# Nanobody variants against an Aminobacterium zinc ribbon protein

The target was a zinc ribbon domain-containing protein from Aminobacterium, and the sequence used may represent one domain of it.

Target sequence: MKKVCQNCGMPLEDPSLLGSERNGSLSHDYCIYCYRNGAFEQPRITIDEMIEKCIPFMVAEGFDKEKARQMLSEFLPRLHRWRSH

Starting nanobody sequence: EVQLLESGGGLVQAGDSLRLSCAASGRTFSILAMGWFRQAPGKEREFVAAIFTIVGDTYYADSVKGRFTISRDNAKNTVYLQMNSLKPEDTAIYYCAAAGNFGLKQIRKLTYWDYWGQGTQVTVSS

Structure prediction before any mutation:
């Protein structure tokens, strides 16, 4: 299975897109835009804010804006960062 | 680790209908798109149809529009391909595919799809 960033859902097929841990090793779970040096770039962002942040990328792929919001609203909670409990 | 199993293939005459099924099992919560591809002898595998599982939007190759319908059982991780008005040129091995991302512009490309079934043969005689 191709991995996706567990924060924003970005496909991680290119190793250059992987984030980094504090010791400099590559993250296997998060992309470079979300996670560097062992920390999230936006540690206080809410899931609703992340959904809105991702919508323009989905629209650029050709999805209708409101359908993109619906898809992200169901998908993002499945990702590790957003699963509670 | 998702497994896909196609069924419903067979030998039919031109003008007949046939319904293919694809059952997904394993870690199916990661599936965001499912689709069908086909490969005729001596040809490359080509896109037939796709459905996005959350919103239900469907997309078709031009050659099958109006004749084929992709659908999904909401309670199951199973997709169907209803094939009507079959022609000899529809003869192929039909492959089910699944993907874990929202790459709408990429659905016609083989590299977009993460999981593949073993294929089911459809033969349409004239």
């Amino acid at each position: 299975m191709k991995k996706v960033c567990q924060n924003c859902g970005m496909p991680l097929e290119d190793p250059s897109l992987l984030g980094s841990e504090r010791n400099g090793s590559l993250s296997h779970d998060y992309c470079i835009y979300c996670y560097r040096n062992g920390a999230f770039e936006q540690p206080r962002i809410t899931i609703d804010e992340m959904i809105e942040k991702c919508i323009p990328f989905m629209v650029a792929e050709g999805f209708d804006k409101e359908k993109a919001r619906q898809m992200l609203s169901e998908f993002l909670p499945r990702l590790h960062r957003w699963r509670s409990h | 680790e998702v497994q896909l199993l196609e069924s419903g293939g067979g030998l039919v005459q031109a003008g007949d209908s046939l319904r293919l099924s694809c059952a997904a099992s394993g870690r199916t919560f990661s599936i965001l798109a499912m689709g069908w591809f086909r490969q005729a002898p001596g040809k490359e595998r080509e896109f037939v149809a796709a459905i996005f599982t959350i919103v239900g939007d469907t997309y078709y190759a031009d050659s099958v529009k109006g004749r084929f319908t992709i659908s999904r059982d909401n309670a199951k991780n199973t997709v169907y391909l209803q094939m009507n008005s079959l022609k000899p040129e529809d003869t192929a091995i039909y492959y089910c595919a699944a993907a874990g991302n929202f790459g709408l512009k990429q659905i016609r490309k083989l590299t977009y799809w993460d999981y593949w079934g073993q294929g089911t043969q459809v033969t349409v005689s004239s």

The site on the target combined a hydrophobic patch (Met58, Phe63, Met71 and Phe75), polar helix residues such as Glu61, Lys67 and Arg78, and loop residues near the N-terminus. Numbering is sequential along each chain and follows no antibody scheme.

All structures were predicted, and every statement about binding was inferred from them without measurement. Each variant was made from, and compared with, the best design up to that point, called the parent.

## Phe29→Asp and Val55→Ile

Replacing Phe29 with Asp in CDR1 and Val55 with Ile in CDR2 strengthened predicted binding. Position 29 kept its backbone hydrogen bond to target Arg78. Valine had rested against target Gln70 and Met71, and the larger isoleucine also reached Phe63 and Lys67, while binder Ile54 gained a backbone hydrogen bond to target Gln70. Fuller packing may have helped, but neither replacement was tested alone. Both were carried forward.

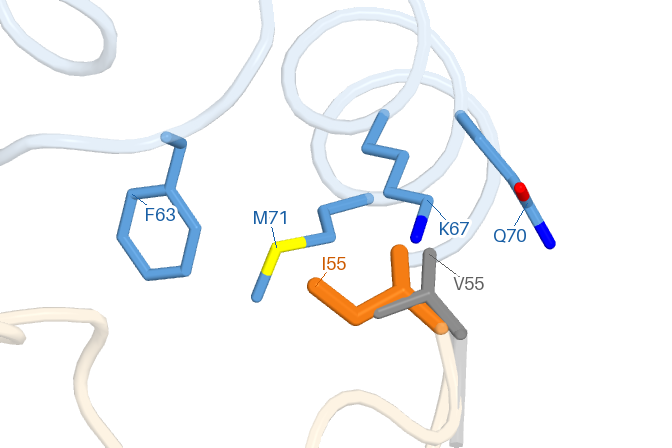
Val55→Ile, with the old side chain in gray, the new one in orange, and target Phe63, Lys67, Gln70 and Met71 in blue. Here and below, any dashes link polar atoms that lie close in one sampled model; the discussion ignores those that don't recur across predictions.

## Leu32→Met and Ile54→Tyr

With Leu32→Met in CDR1 and Ile54→Tyr in CDR2, predicted binding was far weaker. In the parent, Leu32 lay against target Phe75, and Ile54 against target Gln70, Met71 and Glu74. The variant could not be placed reliably on the target, so its contacts offered no explanation. It was dropped.

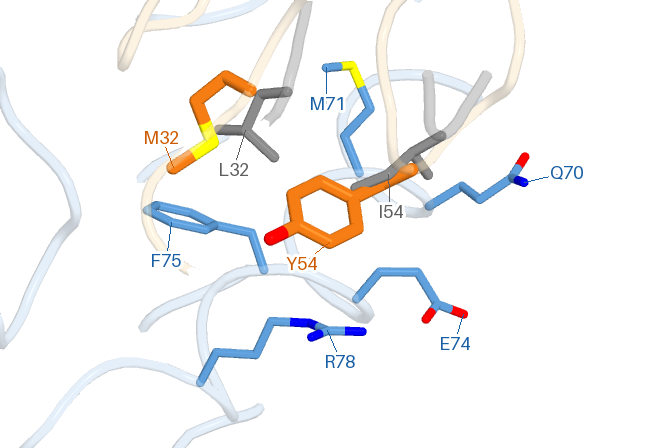
Leu32→Met and Ile54→Tyr beside target Gln70, Met71, Glu74, Phe75 and Arg78.

## Asn101→Phe

The CDR3 replacement Asn101→Phe left predicted binding about the same. Both side chains leaned on target Pro11. An aromatic ring can stack well against proline, but here it brought no evident advantage, and the parent kept asparagine.

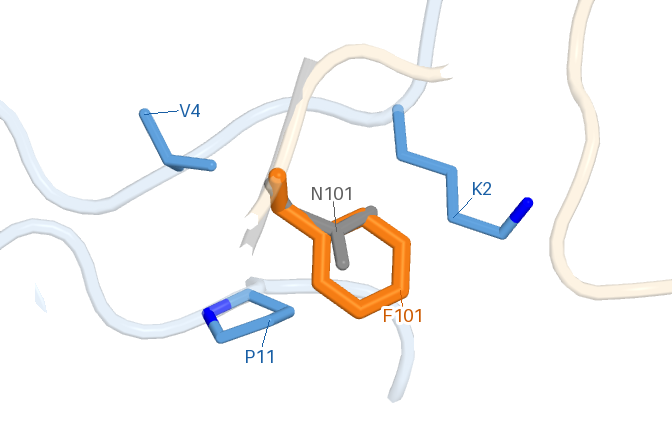
Asn101→Phe with target Lys2, Val4 and Pro11.

## Leu32→Ile and Asp57→Ser

Predicted binding weakened when Leu32→Ile was combined with Asp57→Ser in CDR2. Isoleucine preserved the contact with target Phe75. Aspartate had formed a salt bridge with target Lys67, whereas the short, neutral serine found no lasting partner. The lost charge pair was a plausible cause, although the altered branching at position 32 could also have mattered. Neither replacement was kept.

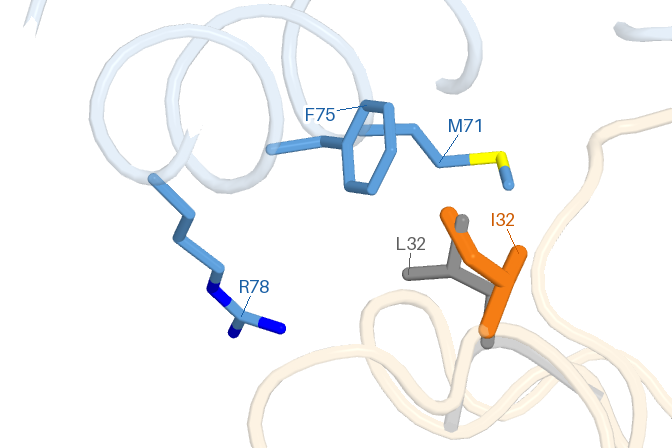
Leu32→Ile near target Met71, Phe75 and Arg78.

## Phe52→Tyr and Ile54→Ser

The CDR2 pair Phe52→Tyr and Ile54→Ser gave much weaker predicted binding and was discarded. Phe52 had contacted target Phe63 and Met71, and Ile54 also covered that methionine. No dependable binding geometry emerged for the variant. Adding hydroxyl groups and removing hydrocarbon bulk may have suited this greasy surface poorly, but the two effects could not be separated.

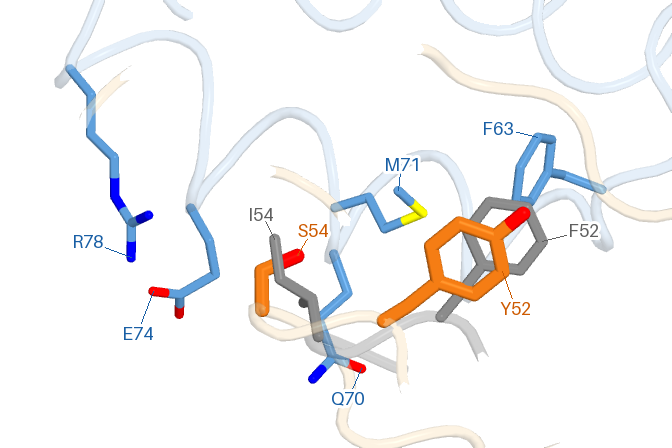
Phe52→Tyr and Ile54→Ser with target Phe63, Gln70, Met71, Glu74 and Arg78.

## Tyr115→Gly

Tyr115→Gly, at the end of CDR3, made predicted binding stronger. Tyrosine had lain against target Met1, and glycine made no consistent contact. Instead, binder Glu1 hydrogen-bonded to the backbone of that methionine, and binder Val2 settled against it. Removing the ring may have let the nanobody's N-terminus approach. This variant became the parent.

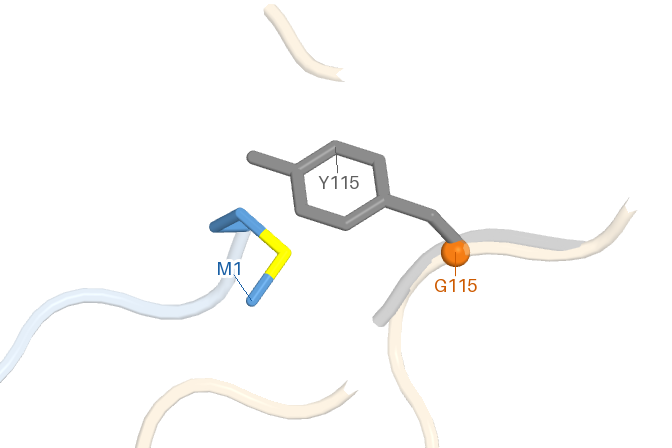
Tyr115→Gly next to target Met1.

## Asp114→Trp

Predicted binding was essentially unchanged by Asp114→Trp in CDR3. Like aspartate, tryptophan contacted target Met1 and Lys2, but the salt bridge to Lys2 disappeared, as did the contacts of binder Glu1 and Val2 with target Met1. The broad indole surface may have offset those losses. The replacement was not adopted.

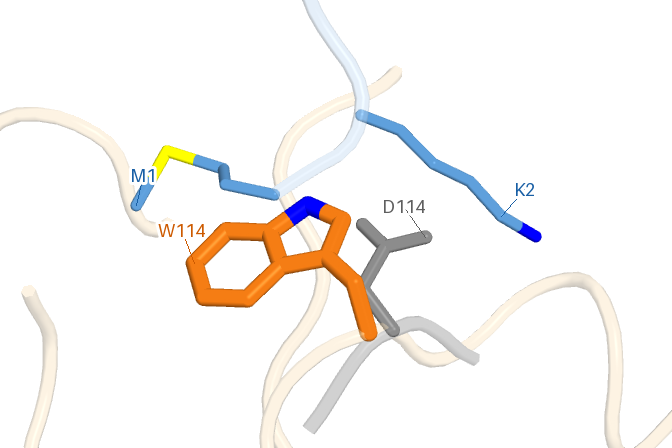
Asp114→Trp beside target Met1 and Lys2.

## Asn101→Phe with Gly115 present

On the parent carrying Gly115, Asn101→Phe produced stronger predicted binding and was retained. Position 101 still contacted target Pro11. Elsewhere, binder Phe102 picked up a contact with target Phe63, while binder Ile54 lost its hydrogen bond to target Gln70 and binder Leu104 its packing against target Glu61. These mixed shifts did not clearly explain the gain, but the earlier neutral result suggested that the effect depended on the surrounding sequence.

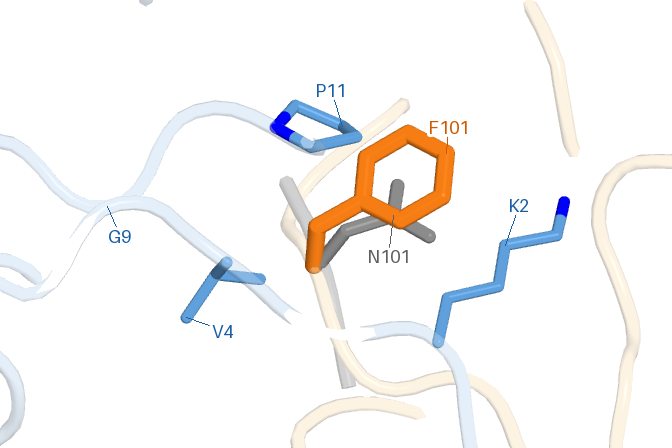
Asn101→Phe with target Lys2, Val4, Gly9 and Pro11.

## Ala99→Ile

The variant with Ala99→Ile in CDR3 was predicted to bind more weakly, so alanine stayed. Either residue only grazed target Met1, and binder Lys105 gained a hydrogen bond between its backbone and that of target Glu61. The contacts did not account for the decline; a bulky, branched side chain may have fitted poorly at the base of the loop.

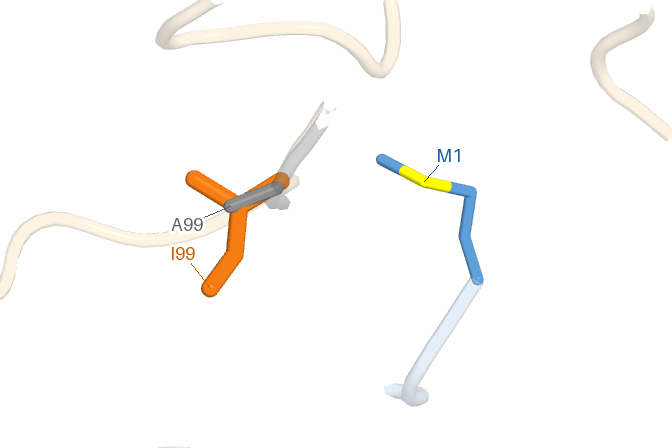
Ala99→Ile near target Met1.

## Lys105→Arg

Exchanging Lys105 for Arg in CDR3 made little difference to predicted binding. Arginine reproduced the hydrogen bond to the backbone of target Ala60, along with the backbone hydrogen bond and packing with target Glu61. Either long, positive side chain seemed to suit this spot beside a glutamate. The parent kept lysine.

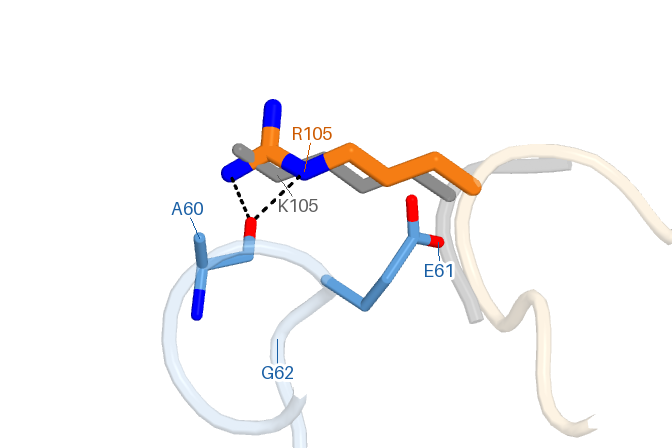
Lys105→Arg with target Ala60, Glu61 and Gly62.

## Phe102→Leu and Gly103→Ser

Together, Phe102→Leu and Gly103→Ser in CDR3 weakened predicted binding greatly. Phenylalanine had nestled among target Met58, Phe63, Met71 and Phe75, whereas leucine merely brushed Phe63. Serine pressed against target Glu61, which glycine had hardly reached, and binder Leu104 and Lys105 lost their hydrogen bonds to the target's Ala60–Glu61 segment. Both packing and polar anchoring suffered, though this variant could not assign the damage to one replacement. It was set aside.

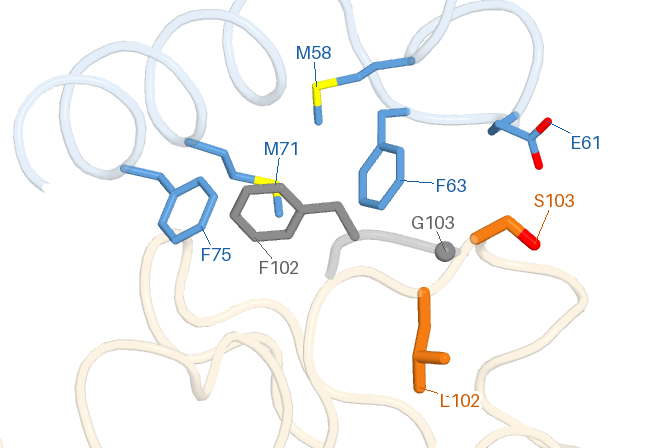
Phe102→Leu and Gly103→Ser among target Met58, Glu61, Phe63, Met71 and Phe75.

## Ile54→Gln and Asp114→Gln

Far weaker predicted binding followed Ile54→Gln and Asp114→Gln, and neither was kept. Gln54 gave up isoleucine's packing against target Gln70, Met71 and Glu74, only skimming Glu74 and Arg78. Neighboring binder Ile55 came away from target Phe63 and Lys67. Gln114 stayed against target Met1 and Lys2 but lacked aspartate's hydrogen bond to the Lys2 backbone. A polar residue at 54 may have loosened CDR2, although position 114 could have contributed.

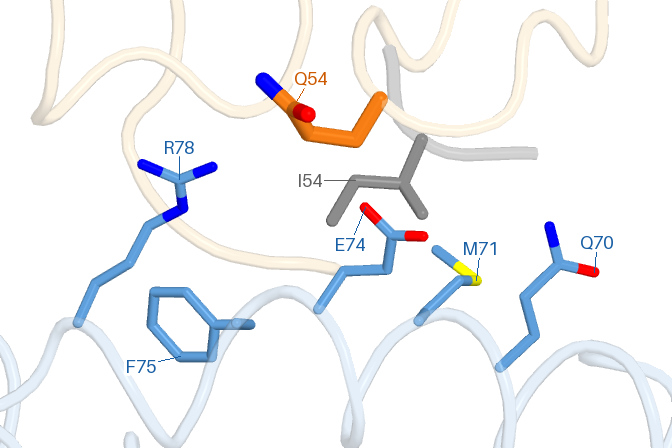
Ile54→Gln beside target Gln70, Met71, Glu74, Phe75 and Arg78.

## Leu104→Tyr

Leu104→Tyr in CDR3 made predicted binding much weaker. Tyrosine still contacted target Gly62 and Phe63 and also lay against Glu61, but leucine's backbone hydrogen bond to that glutamate was gone. The larger ring probably displaced the loop backbone, at a cost that extra side-chain contact did not repay. Leucine remained.

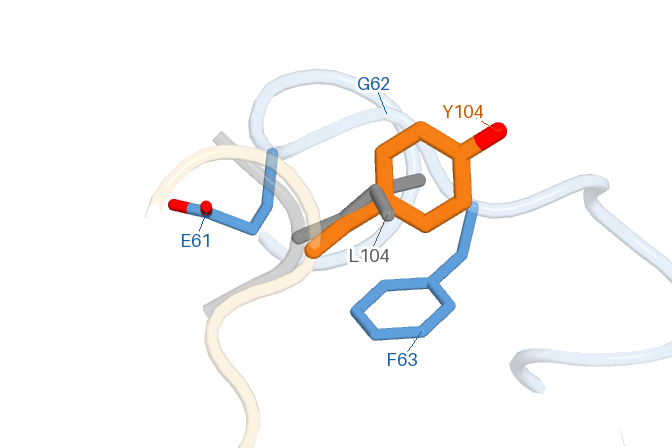
Leu104→Tyr with target Glu61, Gly62 and Phe63.

## Gly100→Met

Predicted binding was weaker with Gly100→Met in CDR3. Glycine had made only glancing contact with target Met1 and Val4, while methionine reached target Lys3. That new contact did not explain the result; the loop may have relied on glycine's small size or backbone freedom. The parent was unchanged.

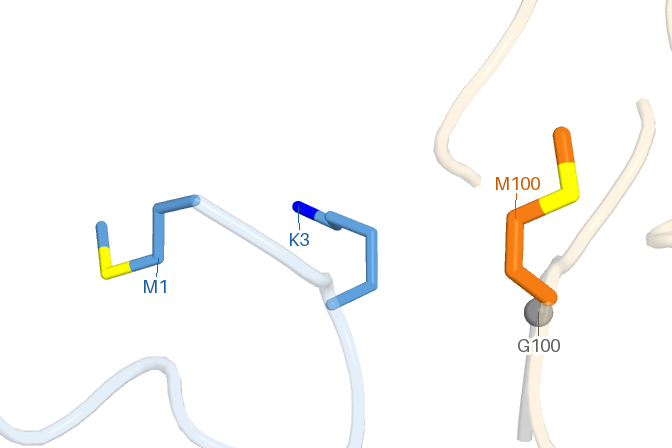
Gly100→Met near target Met1 and Lys3.

## Asp114→Trp and Gly115→Tyr

Combining Asp114→Trp with Gly115→Tyr, which restored the original tyrosine, strengthened predicted binding. Aspartate had contacted target Met1 and Lys2. Tryptophan now spread across target Lys2, Lys3 and Glu13 and hydrogen-bonded to Glu13, while Tyr115, unlike glycine, also rested on target Lys2. Aromatic rings can lie along the hydrocarbon part of lysine, and the indole NH can donate a hydrogen bond to glutamate.

Trp114 had been neutral alongside Gly115 and Asn101, so the gain may have depended on the aromatic residues acting together. Both replacements entered the parent.

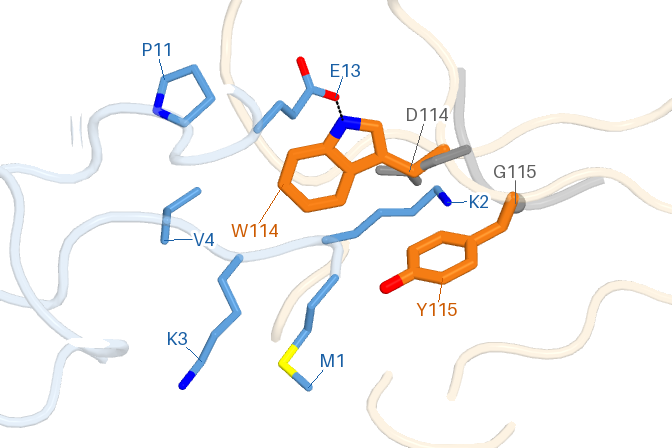
Asp114→Trp and Gly115→Tyr with target Met1, Lys2, Lys3, Val4, Pro11 and Glu13.

## Phe102→Leu and Lys105→Arg

The variant bearing Phe102→Leu and Lys105→Arg was predicted to bind far more weakly and was dropped. Of the target's hydrophobic patch, leucine retained only a faint contact with Phe63, and binder Leu104 lost its backbone hydrogen bond to target Glu61. Arginine kept the bond to target Ala60 and traded the backbone bond to Glu61 for a salt bridge, which apparently could not make up for the lost packing.

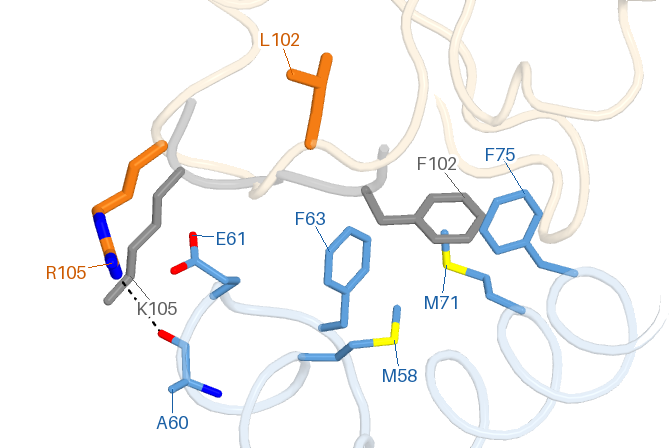
Phe102→Leu and Lys105→Arg with target Met58, Ala60, Glu61, Phe63, Met71 and Phe75.

## Phe102→Leu and Gly103→Ser with Trp114 and Tyr115 present

Repeated on the newer parent, Phe102→Leu and Gly103→Ser again left predicted binding much weaker. Leucine withdrew from most of the hydrophobic patch, serine met target Glu61, and the nanobody shifted on the target. The hydrogen bonds of binder Leu104 and Lys105 were lost as before. The aromatic pair at 114 and 115 evidently could not compensate, and the parent stood.

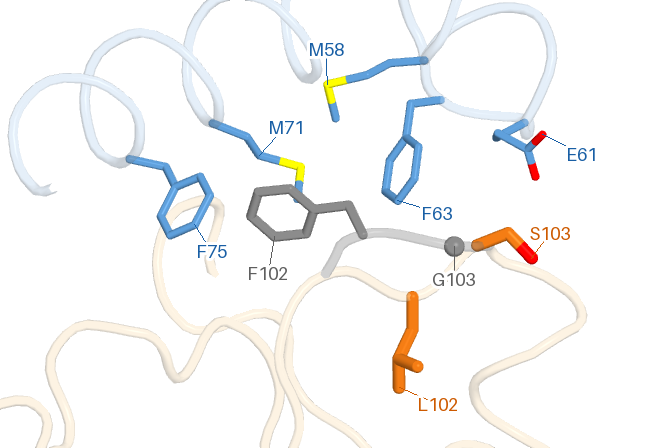
Phe102→Leu and Gly103→Ser beside target Met58, Glu61, Phe63, Met71 and Phe75.

## Lys105→Arg with Trp114 and Tyr115 present

With Lys105→Arg alone, predicted binding held about level. Arginine maintained lysine's interactions with target Ala60 and Glu61, although binder Tyr115 lost contact with target Lys2. Arginine was therefore unlikely to have driven the decline seen when it accompanied Leu102. Lysine was retained.

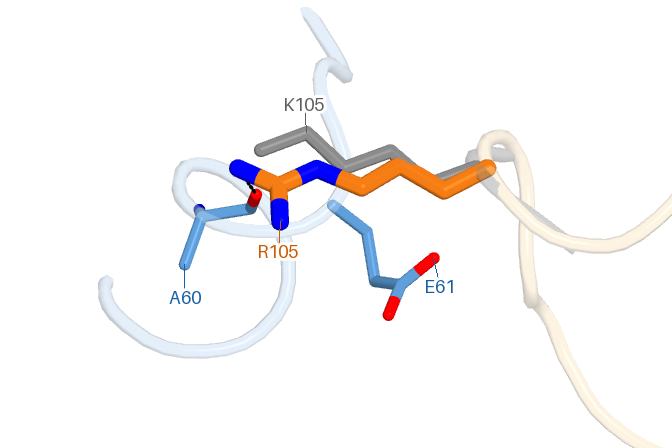
Lys105→Arg next to target Ala60 and Glu61.

## Phe102→Leu

By itself, Phe102→Leu sharply weakened predicted binding and was not kept. Leucine lost target Met58, Met71 and Phe75 and scarcely reached Phe63. Binder Leu104 and Lys105 lost their hydrogen bonds even with Gly103 intact, and a new contact between binder Phe101 and target Met58 did not rescue the variant. This replacement was thus sufficient for a large loss like those of the paired variants. The broad phenyl ring probably both filled the patch and held the adjoining backbone in position.

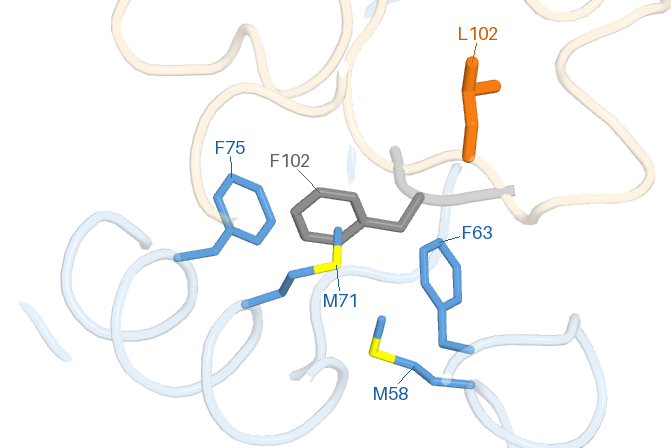
Phe102→Leu among target Met58, Phe63, Met71 and Phe75.

## The final design

The best design carried Phe29→Asp, Val55→Ile, Asn101→Phe and Asp114→Trp, with position 115 back at tyrosine. Its predicted binding was far stronger than that of the starting nanobody, and its interface was modelled with confidence.

Final sequence: EVQLLESGGGLVQAGDSLRLSCAASGRTDSILAMGWFRQAPGKEREFVAAIFTIIGDTYYADSVKGRFTISRDNAKNTVYLQMNSLKPEDTAIYYCAAAGFFGLKQIRKLTYWWYWGQGTQVTVSS

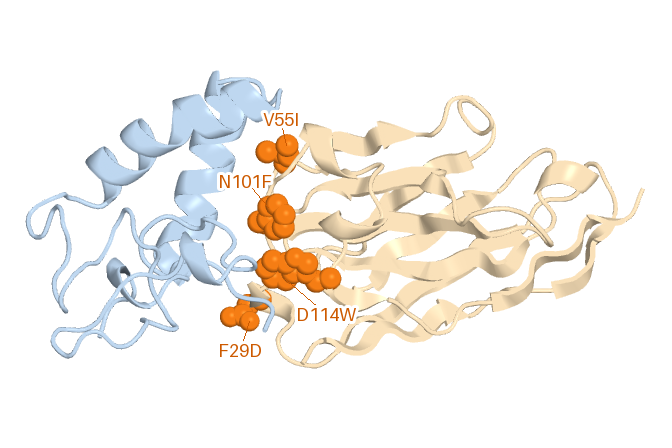
The final complex, with the target in pale blue, the binder in pale orange, and side chains that differ from the start as orange spheres.

## What the target wanted from a binder

The predictions favored Phe102 in the binder, seated among target Met58, Phe63, Met71 and Phe75. Binder Leu32, Phe52, Ile54 and Ile55 extended the hydrophobic cover, and acidic Asp57 paired with target Lys67, although these positions were only changed in pairs. Leucine at binder position 104 and lysine or arginine at 105 supported hydrogen bonding to target Ala60 and Glu61. Near the target's N-terminus, aromatic residues were favored in combination: Phe101 against target Pro11, and Trp114 with Tyr115 around target Lys2, Lys3 and Glu13.

The predictions disfavored shrinking binder Phe102 to leucine, enlarging Leu104 to tyrosine, and adding bulk at Ala99 or Gly100. Variants that put a polar or aromatic residue at 54, or removed the charge at 57, were also predicted to bind more weakly, though each carried a second replacement.